Design review of an antibody Fv against a YcgL domain-containing protein

The target, a YcgL domain-containing protein from Gammaproteobacteria: MECVVYRSARKADTYLFVECAGGFSKVPAELLQHLGRLERVMDLDLAARPKLARTDSATVERHLVEDGYYLQLPPPVE

The starting antibody Fv: VH: QVQLQQSGDDLVKPGASVKLSCKASGYDFTRYHMDWIKQRPGQGLEWIGRIYPGTAYVYYNEIFKGKATLTVDISSSTAYIQLSSLSSEDSAVYFCARSSRRYHGFEYWGQGTSVTVSS VL: DIQMTQSPASLSASVGETVTITCRTSGDIFIFLAWYQQKQGKSPQLLVYNTKKLADGVPSRFSGSGSVTQYTLKISSLQPEDFGNYYCQHTFQYPKTFGGGTKVEIK

Folding the sequences together gives this model.
Amino acid sequence: MECVVYRSARKADTYLFVECAGGFSKVPAELLQHLGRLERVMDLDLAARPKLARTDSATVERHLVEDGYYLQLPPPVE
Amino acid sequence: QVQLQQSGDDLVKPGASVKLSCKASGYDFTRYHMDWIKQRPGQGLEWIGRIYPGTAYVYYNEIFKGKATLTVDISSSTAYIQLSSLSSEDSAVYFCARSSRRYHGFEYWGQGTSVTVSS
Amino acid sequence: DIQMTQSPASLSASVGETVTITCRTSGDIFIFLAWYQQKQGKSPQLLVYNTKKLADGVPSRFSGSGSVTQYTLKISSLQPEDFGNYYCQHTFQYPKTFGGGTKVEIK
């Protein structure tokens, strides 16, 4: 599955993954407003990357299948 | 028209198990989350967990792990909750509810199944 | 876990009054806050999702607002059919916790 990764300008260290084919069509408008400006940071083929920085590609794909997007939160602050 | 039909009320003995059902109709059962919610008499709502029938993947509230087991039968469009080792604290109404997406509220609710654990 | 603190626990109001119910969260839930109405002996019914979106068939006298950790349900021009219990719920993270509820009684 191919997806696009965006970074929120308004919410620090917060990322939105969306399916390439669907774009933002399944993302609630209120969530997009809350995230503010989105900066495209990469395109990602989940089949080619089994492990990601904060999670694995299976988790992201499950969210994309279920919801059409995946919202990645900042890691816990130590 | 979306409908969630739950199984009839149960009177059970302490230590037993019970399996409650929620039959879905009017939509593609495999494409929507199904959640289970507990409500003890005169008390608020407690989220038990969520299953995605298309993958059978389950998200549990930690306080219900070991108590509740969520399953589905796709061929009958039916979701199940099994409650084990019943005690008086398990006496409650159990609701199934359909969630359209992970972050949405529950648009459709079953009528609830009352479980009474007798002493 | 994100904890939900709902207030008031109960209120009494007359038909035609405006009432407000508040839900505070222990962490940022972005916009993922829902409100439910439950009448005695019945299943809960979704009123509001994503903070301010009305569910289908919900009268416009219901409105939701808020952000981050503080959210509000407003019932304008209270009607006899609006009495019952109201619950907030975050739908952001697991577990999907509910507030403790608010009982609305009509004088």

Binder residues carry H: for the heavy chain or L: for the light chain and are numbered sequentially along each, not by an antibody scheme. Target residues have no prefix. All structures and binding changes are computed, not measured.

The site has two sides. The heavy chain meets a charged helical stretch bearing Arg62, His63, Glu66 and Asp67, along with Tyr69 and Lys26. The light chain covers Glu30, Leu31 and His34 on another helix, and the hydrophobic Leu71 and Leu73. Each mutant is made from and compared with the baseline, the best design so far.

The first mutant changes H:tyrosine 52 to arginine, H:tyrosine 57 to serine and H:arginine 102 to threonine. The model says this weakens the interface. In the baseline, the tyrosines rest against Glu66 and Arg62, while H:Arg102 hydrogen-bonds to His63 and forms salt bridges with Glu66 and Asp67. The mutant cannot be placed reliably, perhaps because so much of the hold on this helix changes at once.

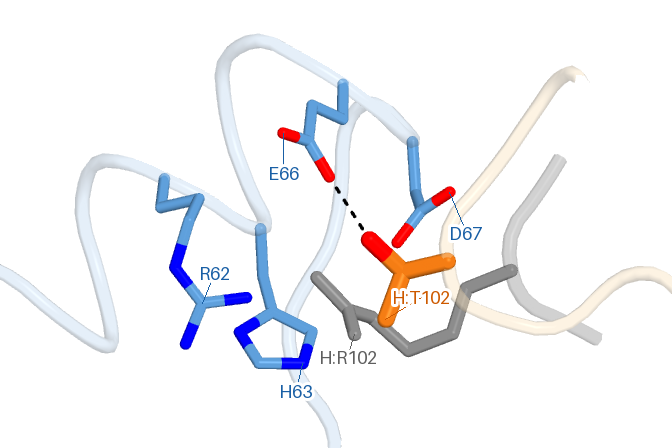
H:arginine 102 to threonine beside Arg62, His63, Glu66 and Asp67, with the old side chain gray, the new one orange and target residues blue. Throughout, dashed lines are the polar contacts of just the one model drawn; some don't hold up in repeat predictions, and the text doesn't count them.

With H:tyrosine 52 to phenylalanine, L:phenylalanine 30 to leucine and L:lysine 53 to threonine, predicted affinity is maintained. H:Phe52 still lies against Glu66, suggesting that the hydroxyl is dispensable. L:Leu30 keeps His34 but gives up Thr14, Leu71 and Leu73, while L:Thr53 hydrogen-bonds to Glu30, which the lysine packed against. Gains and losses may cancel, and the baseline stays.

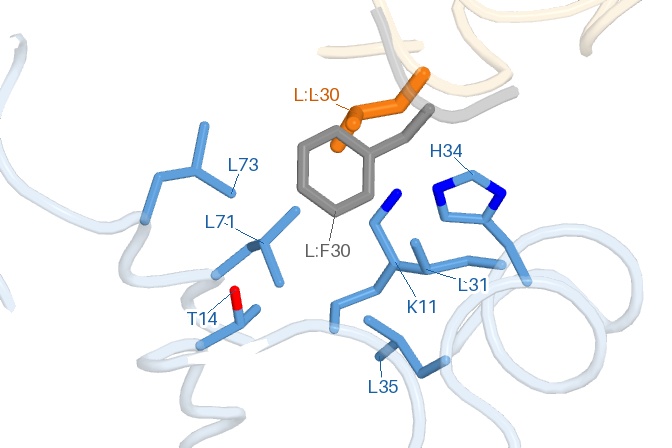
L:phenylalanine 30 to leucine, with Thr14, His34, Leu71 and Leu73.

When L:phenylalanine 32 to lysine and L:phenylalanine 92 to glycine are introduced, predicted binding is weakened. The original rings cover Leu31 and Leu73, respectively. No dependable complex emerges, but a charge and a missing side chain are plausibly poor partners for leucines.

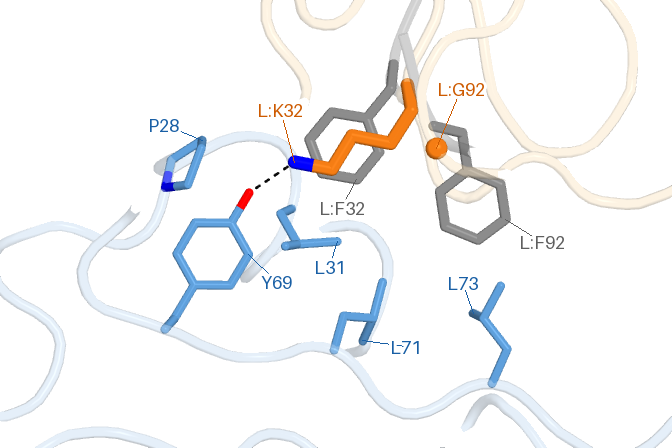
L:phenylalanine 32 to lysine and L:phenylalanine 92 to glycine, with Leu31, Leu71 and Leu73.

For H:threonine 55 to serine, L:phenylalanine 30 to leucine and L:phenylalanine 32 to lysine, the model reports a weaker interface. H:Thr55 only grazes Glu66 in the baseline, and the new contacts are uncertain. Since L:Leu30 was tolerated earlier, suspicion falls on the lysine that replaces the ring over Leu31.

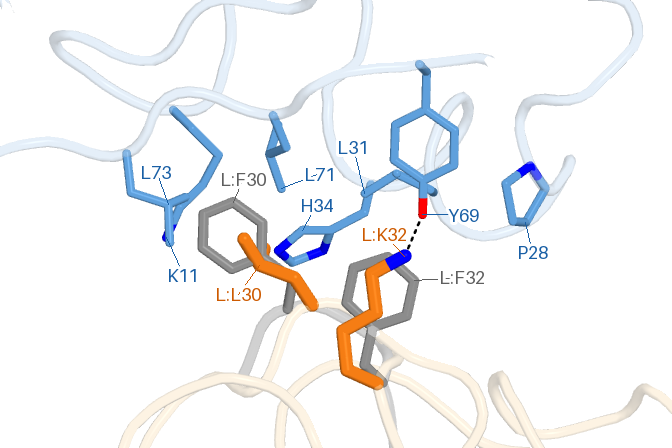
L:phenylalanine 30 to leucine and L:phenylalanine 32 to lysine, with Leu31, His34 and Leu73.

The mutant combining H:arginine 102 to glycine, H:tyrosine 103 to serine and H:histidine 104 to arginine has lower predicted affinity. It removes the salt bridges to Glu66 and Asp67 and the ring against Tyr69, and puts a long cation where histidine brushed Pro28. Without a trustworthy structure, these effects cannot be separated.

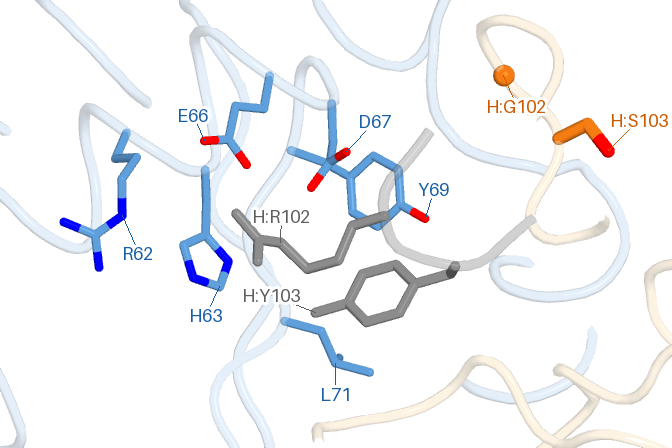
H:arginine 102 to glycine and H:tyrosine 103 to serine, overlaid on the earlier pose beside Glu66, Asp67 and Tyr69.

Introducing H:tyrosine 103 to tryptophan and L:asparagine 50 to lysine weakens modelled binding. The tyrosine sits against Tyr69, and the asparagine lies at the edge of Pro28 and Glu30. Both replacements are larger, so crowding may outweigh any attraction between lysine and Glu30, although the mutant's placement is unresolved.

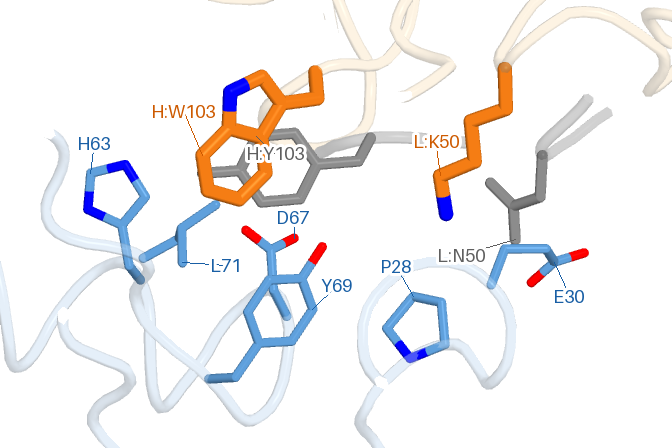
H:tyrosine 103 to tryptophan and L:asparagine 50 to lysine, with Pro28, Glu30 and Tyr69.

The model says that L:isoleucine 29 to valine with L:phenylalanine 30 to glutamine strengthens the interface. L:Gln30 trades the ring's broad packing for a hydrogen bond to His34 while still touching Leu73, which may suit this boundary between polar and hydrophobic surface. Neither side chain at L:29 makes a lasting contact. Elsewhere, L:Asn50 gains a hydrogen bond to Glu30, H:Arg101 loses its packing against Lys26 and Asp67, and H:Arg102 loses its salt bridge to Glu66. Both substitutions enter the baseline.

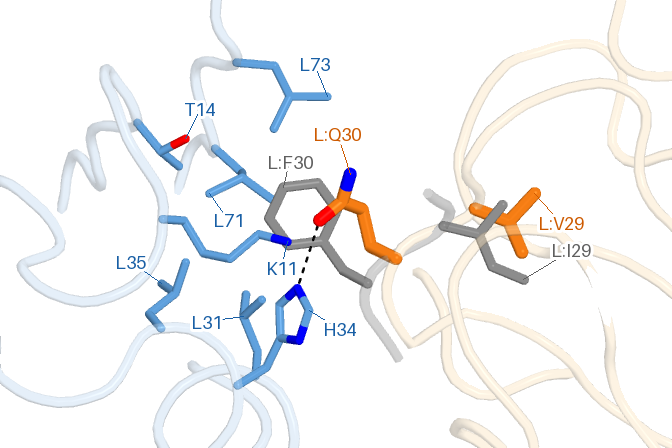
L:phenylalanine 30 to glutamine and L:isoleucine 29 to valine, with Thr14, His34, Leu71 and Leu73.

With H:arginine 102 to glycine, L:valine 29 to isoleucine and L:phenylalanine 92 to leucine, predicted affinity falls sharply. The baseline arginine holds His63 and Asp67, and the phenylalanine covers Leu73. Disturbing both sides may be too costly here, but the model settles on no clear arrangement, and the reversal at L:29 could also matter.

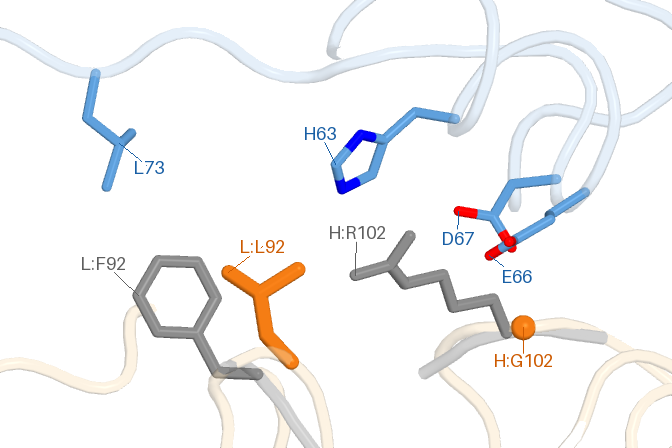
H:arginine 102 to glycine and L:phenylalanine 92 to leucine, overlaid on the earlier pose beside His63, Asp67 and Leu73.

When H:methionine 34 to isoleucine, H:arginine 102 to glycine and L:lysine 96 to tyrosine are introduced, predicted binding is greatly weakened. Of the original residues, only the arginine steadily touches the target. Losing its bonds may contribute, as may indirect effects on loop shape, but there is no reliable complex to show which.

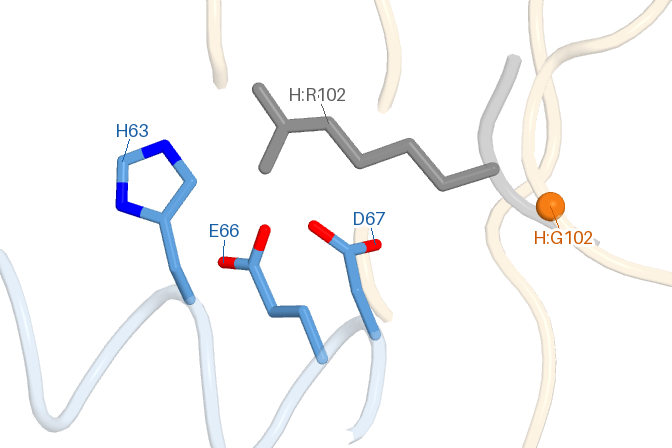
H:arginine 102 to glycine, overlaid on the earlier pose beside His63, Glu66 and Asp67.

According to the model, H:tyrosine 52 to phenylalanine, H:arginine 102 to glycine and L:lysine 53 to threonine together leave the interface about as strong. H:Phe52 stays against Glu66, and L:Thr53 replaces a salt bridge to Glu30 with a hydrogen bond. H:Gly102 merely skims Asp67 and Tyr69, so the arginine's bonds appear dispensable in this combination. The baseline is unchanged.

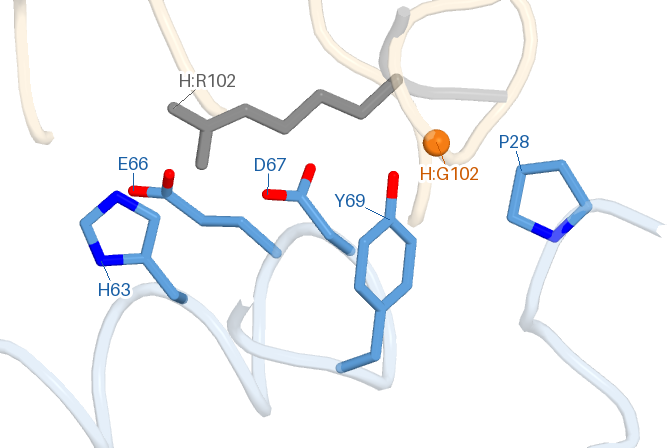
H:arginine 102 to glycine, with His63, Asp67 and Tyr69.

The mutant with H:arginine 102 to histidine and L:phenylalanine 32 to tyrosine has much lower predicted affinity. Histidine, shorter and mostly neutral, is unlikely to reproduce the salt bridge to Asp67, and tyrosine adds a hydroxyl to the ring against Leu31. Either could be responsible, as the new geometry is uncertain.

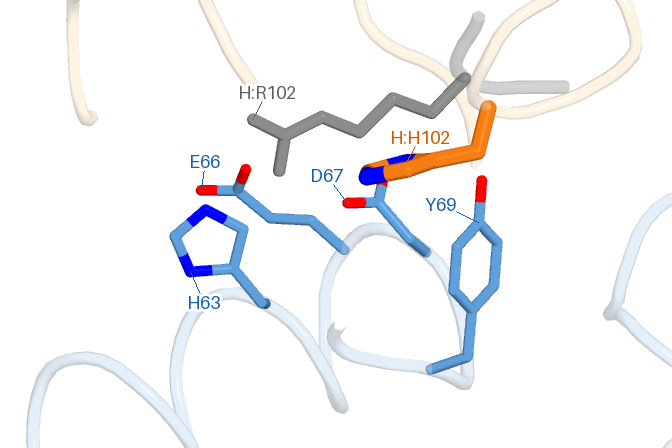
H:arginine 102 to histidine, overlaid on the earlier pose beside His63, Asp67 and Tyr69.

Introducing H:tyrosine 59 to phenylalanine, H:tyrosine 103 to histidine and L:lysine 53 to valine greatly weakens computed binding. H:Tyr59 hydrogen-bonds to Arg62 and Glu66, which a phenylalanine side chain cannot do. Valine likewise offers Glu30 no polar partner, and histidine offers Tyr69 a smaller ring. Lost polar bonds are a plausible cause, though no credible structure confirms it.

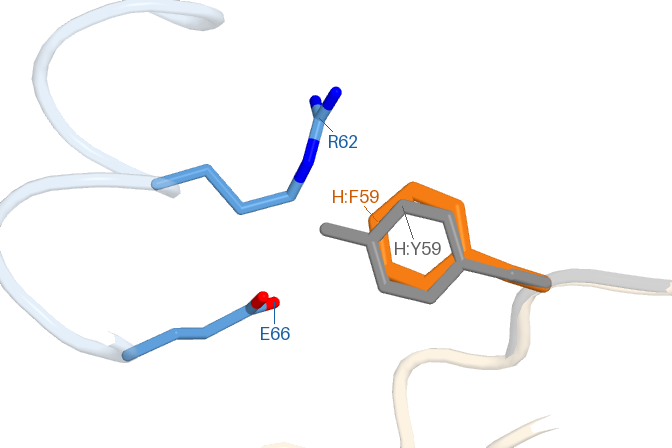
H:tyrosine 59 to phenylalanine, overlaid on the earlier pose beside Arg62 and Glu66.

For H:tyrosine 52 to phenylalanine, H:arginine 102 to glycine and L:phenylalanine 92 to leucine, the model reports a stronger interface. H:Phe52 and L:Leu92 preserve the packing against Glu66 and Leu73, while the glycine gives up the bonds to His63 and Asp67. These contacts do not explain the gain. H:Gly102 and L:Leu92 fared far worse alongside H:Tyr52 and L:Ile29, so their value seems to depend on context. All three substitutions are carried forward.

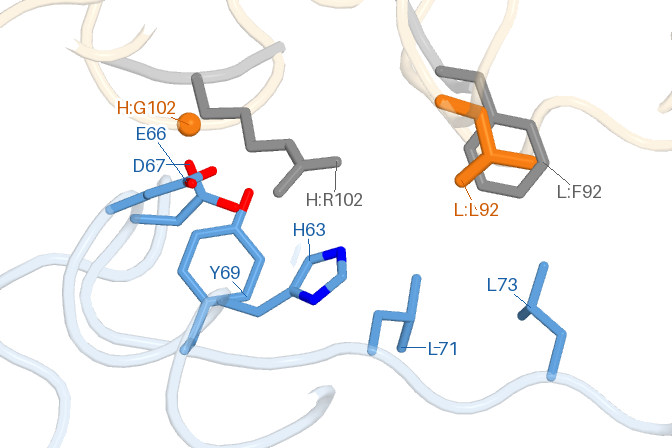
H:arginine 102 to glycine and L:phenylalanine 92 to leucine, with His63, Asp67, Tyr69 and Leu73.

With H:tyrosine 57 to arginine, L:glutamine 30 to phenylalanine and L:tyrosine 94 to leucine, predicted affinity drops steeply. L:Phe30 spreads over Thr14, His34 and the nearby leucines, and L:94 remains without a steady contact. However, H:Arg57 loses the tyrosine's packing against Arg62, the binder shifts, and H:His33 and H:Phe52 let go of Glu66. Repulsion between the arginines may be involved, and new contacts from H:Tyr103 and L:Asp28 do not compensate.

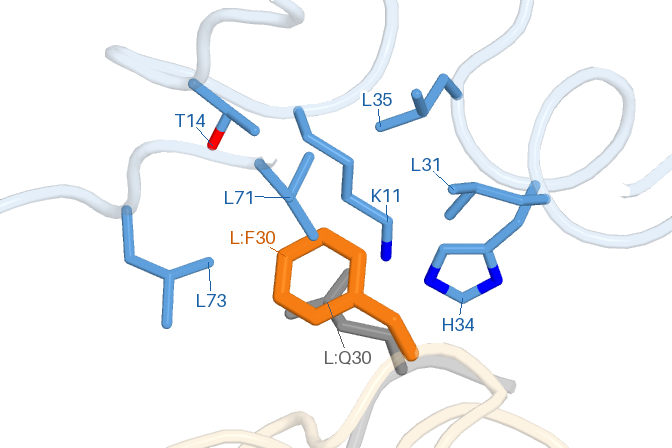
L:glutamine 30 to phenylalanine, with Thr14, Leu31, His34, Leu35, Leu71 and Leu73.

When H:methionine 34 to isoleucine and H:glycine 105 to alanine are introduced, predicted binding improves. Neither position steadily touches the target before or after, so they may act by reshaping the third heavy-chain loop. There, H:Arg101 gains a hydrogen bond to the Val65 backbone, H:His104 gains one to Asp67, and H:Tyr103 moves from Tyr69 to Pro28. Both substitutions join the baseline.

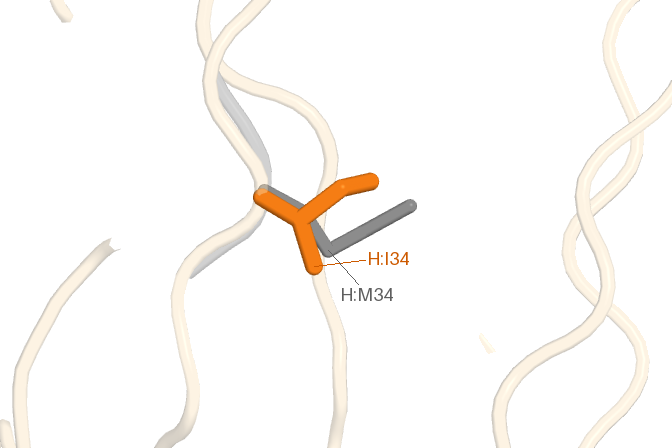
H:methionine 34 to isoleucine, with no target residue close enough to draw.

The model says that H:tyrosine 103 to serine, L:lysine 53 to threonine and L:tyrosine 94 to threonine together strengthen the interface. H:Ser103 only brushes Pro28, while H:His104 now also packs against Asp67, perhaps given room by its smaller neighbor. L:Thr53 exchanges the salt bridge to Glu30 for a hydrogen bond, and L:94 still has no regular partner. All three are kept, with no way to apportion credit.

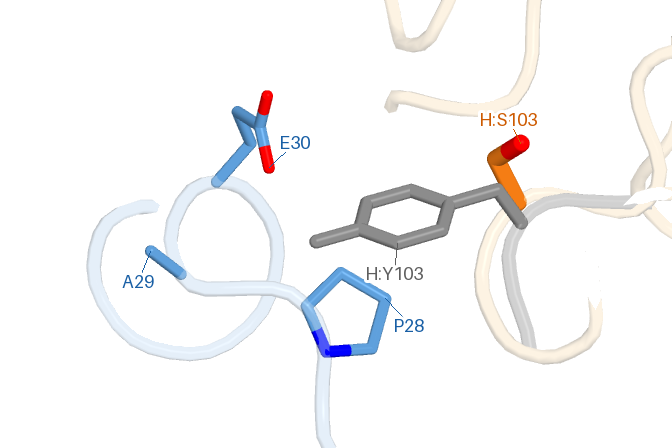
H:tyrosine 103 to serine, with Pro28, Ala29 and Glu30.

The mutant carrying H:tyrosine 57 to arginine, H:arginine 101 to lysine and L:lysine 96 to tyrosine has far lower predicted affinity. H:Arg101 hydrogen-bonds to the backbone of Val65 and Glu66, which lysine's single amino group may struggle to span. The ring against Arg62 is also replaced by a like charge, while L:Lys96 has no stable contact to lose. The mutant's position is too uncertain to test these explanations.

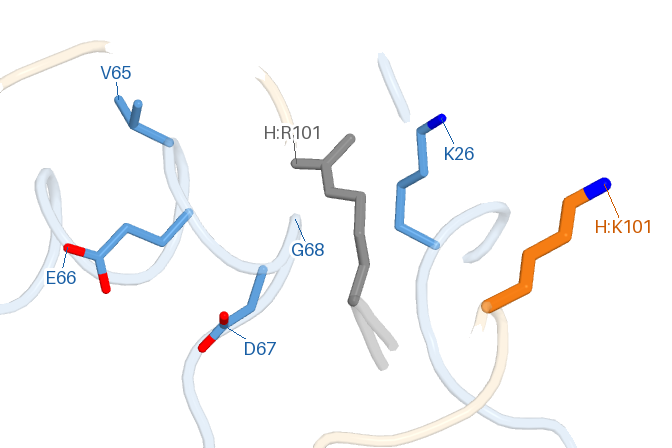
H:arginine 101 to lysine, overlaid on the earlier pose beside Lys26, Val65 and Glu66.

The best design overall is the last baseline: VH: QVQLQQSGDDLVKPGASVKLSCKASGYDFTRYHIDWIKQRPGQGLEWIGRIFPGTAYVYYNEIFKGKATLTVDISSSTAYIQLSSLSSEDSAVYFCARSSRGSHAFEYWGQGTSVTVSS VL: DIQMTQSPASLSASVGETVTITCRTSGDVQIFLAWYQQKQGKSPQLLVYNTKTLADGVPSRFSGSGSVTQYTLKISSLQPEDFGNYYCQHTLQTPKTFGGGTKVEIK

It carries H:Ile34, H:Phe52, H:Gly102, H:Ser103, H:Ala105, L:Val29, L:Gln30, L:Thr53, L:Leu92 and L:Thr94. Its interface is modelled with confidence, and its predicted binding is far better than that of the start.

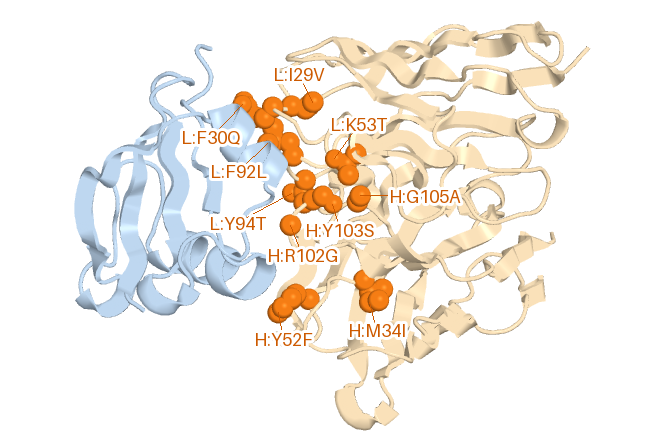
The final complex, with the target pale blue, the binder pale orange and side chains that differ from the start as orange spheres.

On the heavy-chain side, the predictions favor rings and hydrogen bonds around the charged helix: H:His33, H:Phe52 and H:Tyr59 at Glu66, H:Tyr57 and H:Tyr59 at Arg62, H:His104 at Asp67, and H:Arg101 on the backbone of Val65 and Glu66. Small residues suit H:102, whose backbone bonds to Tyr69, and H:103, but only in some combinations. On the light-chain side, they favor hydrophobic L:Ile31, L:Phe32 and L:Leu92 over Leu31 and Leu73, bordered by polar partners: L:Gln30 for His34, L:Asn50 and L:Thr53 for Glu30, and L:Asp28 for Lys11.

The substitutions to avoid are arginine at H:57, lysine or tyrosine at L:32, tyrosine at L:96, and more tentatively phenylalanine at H:59 and lysine at H:101 or L:50. Each appears only in mutants with weaker predicted binding, although none was tested alone.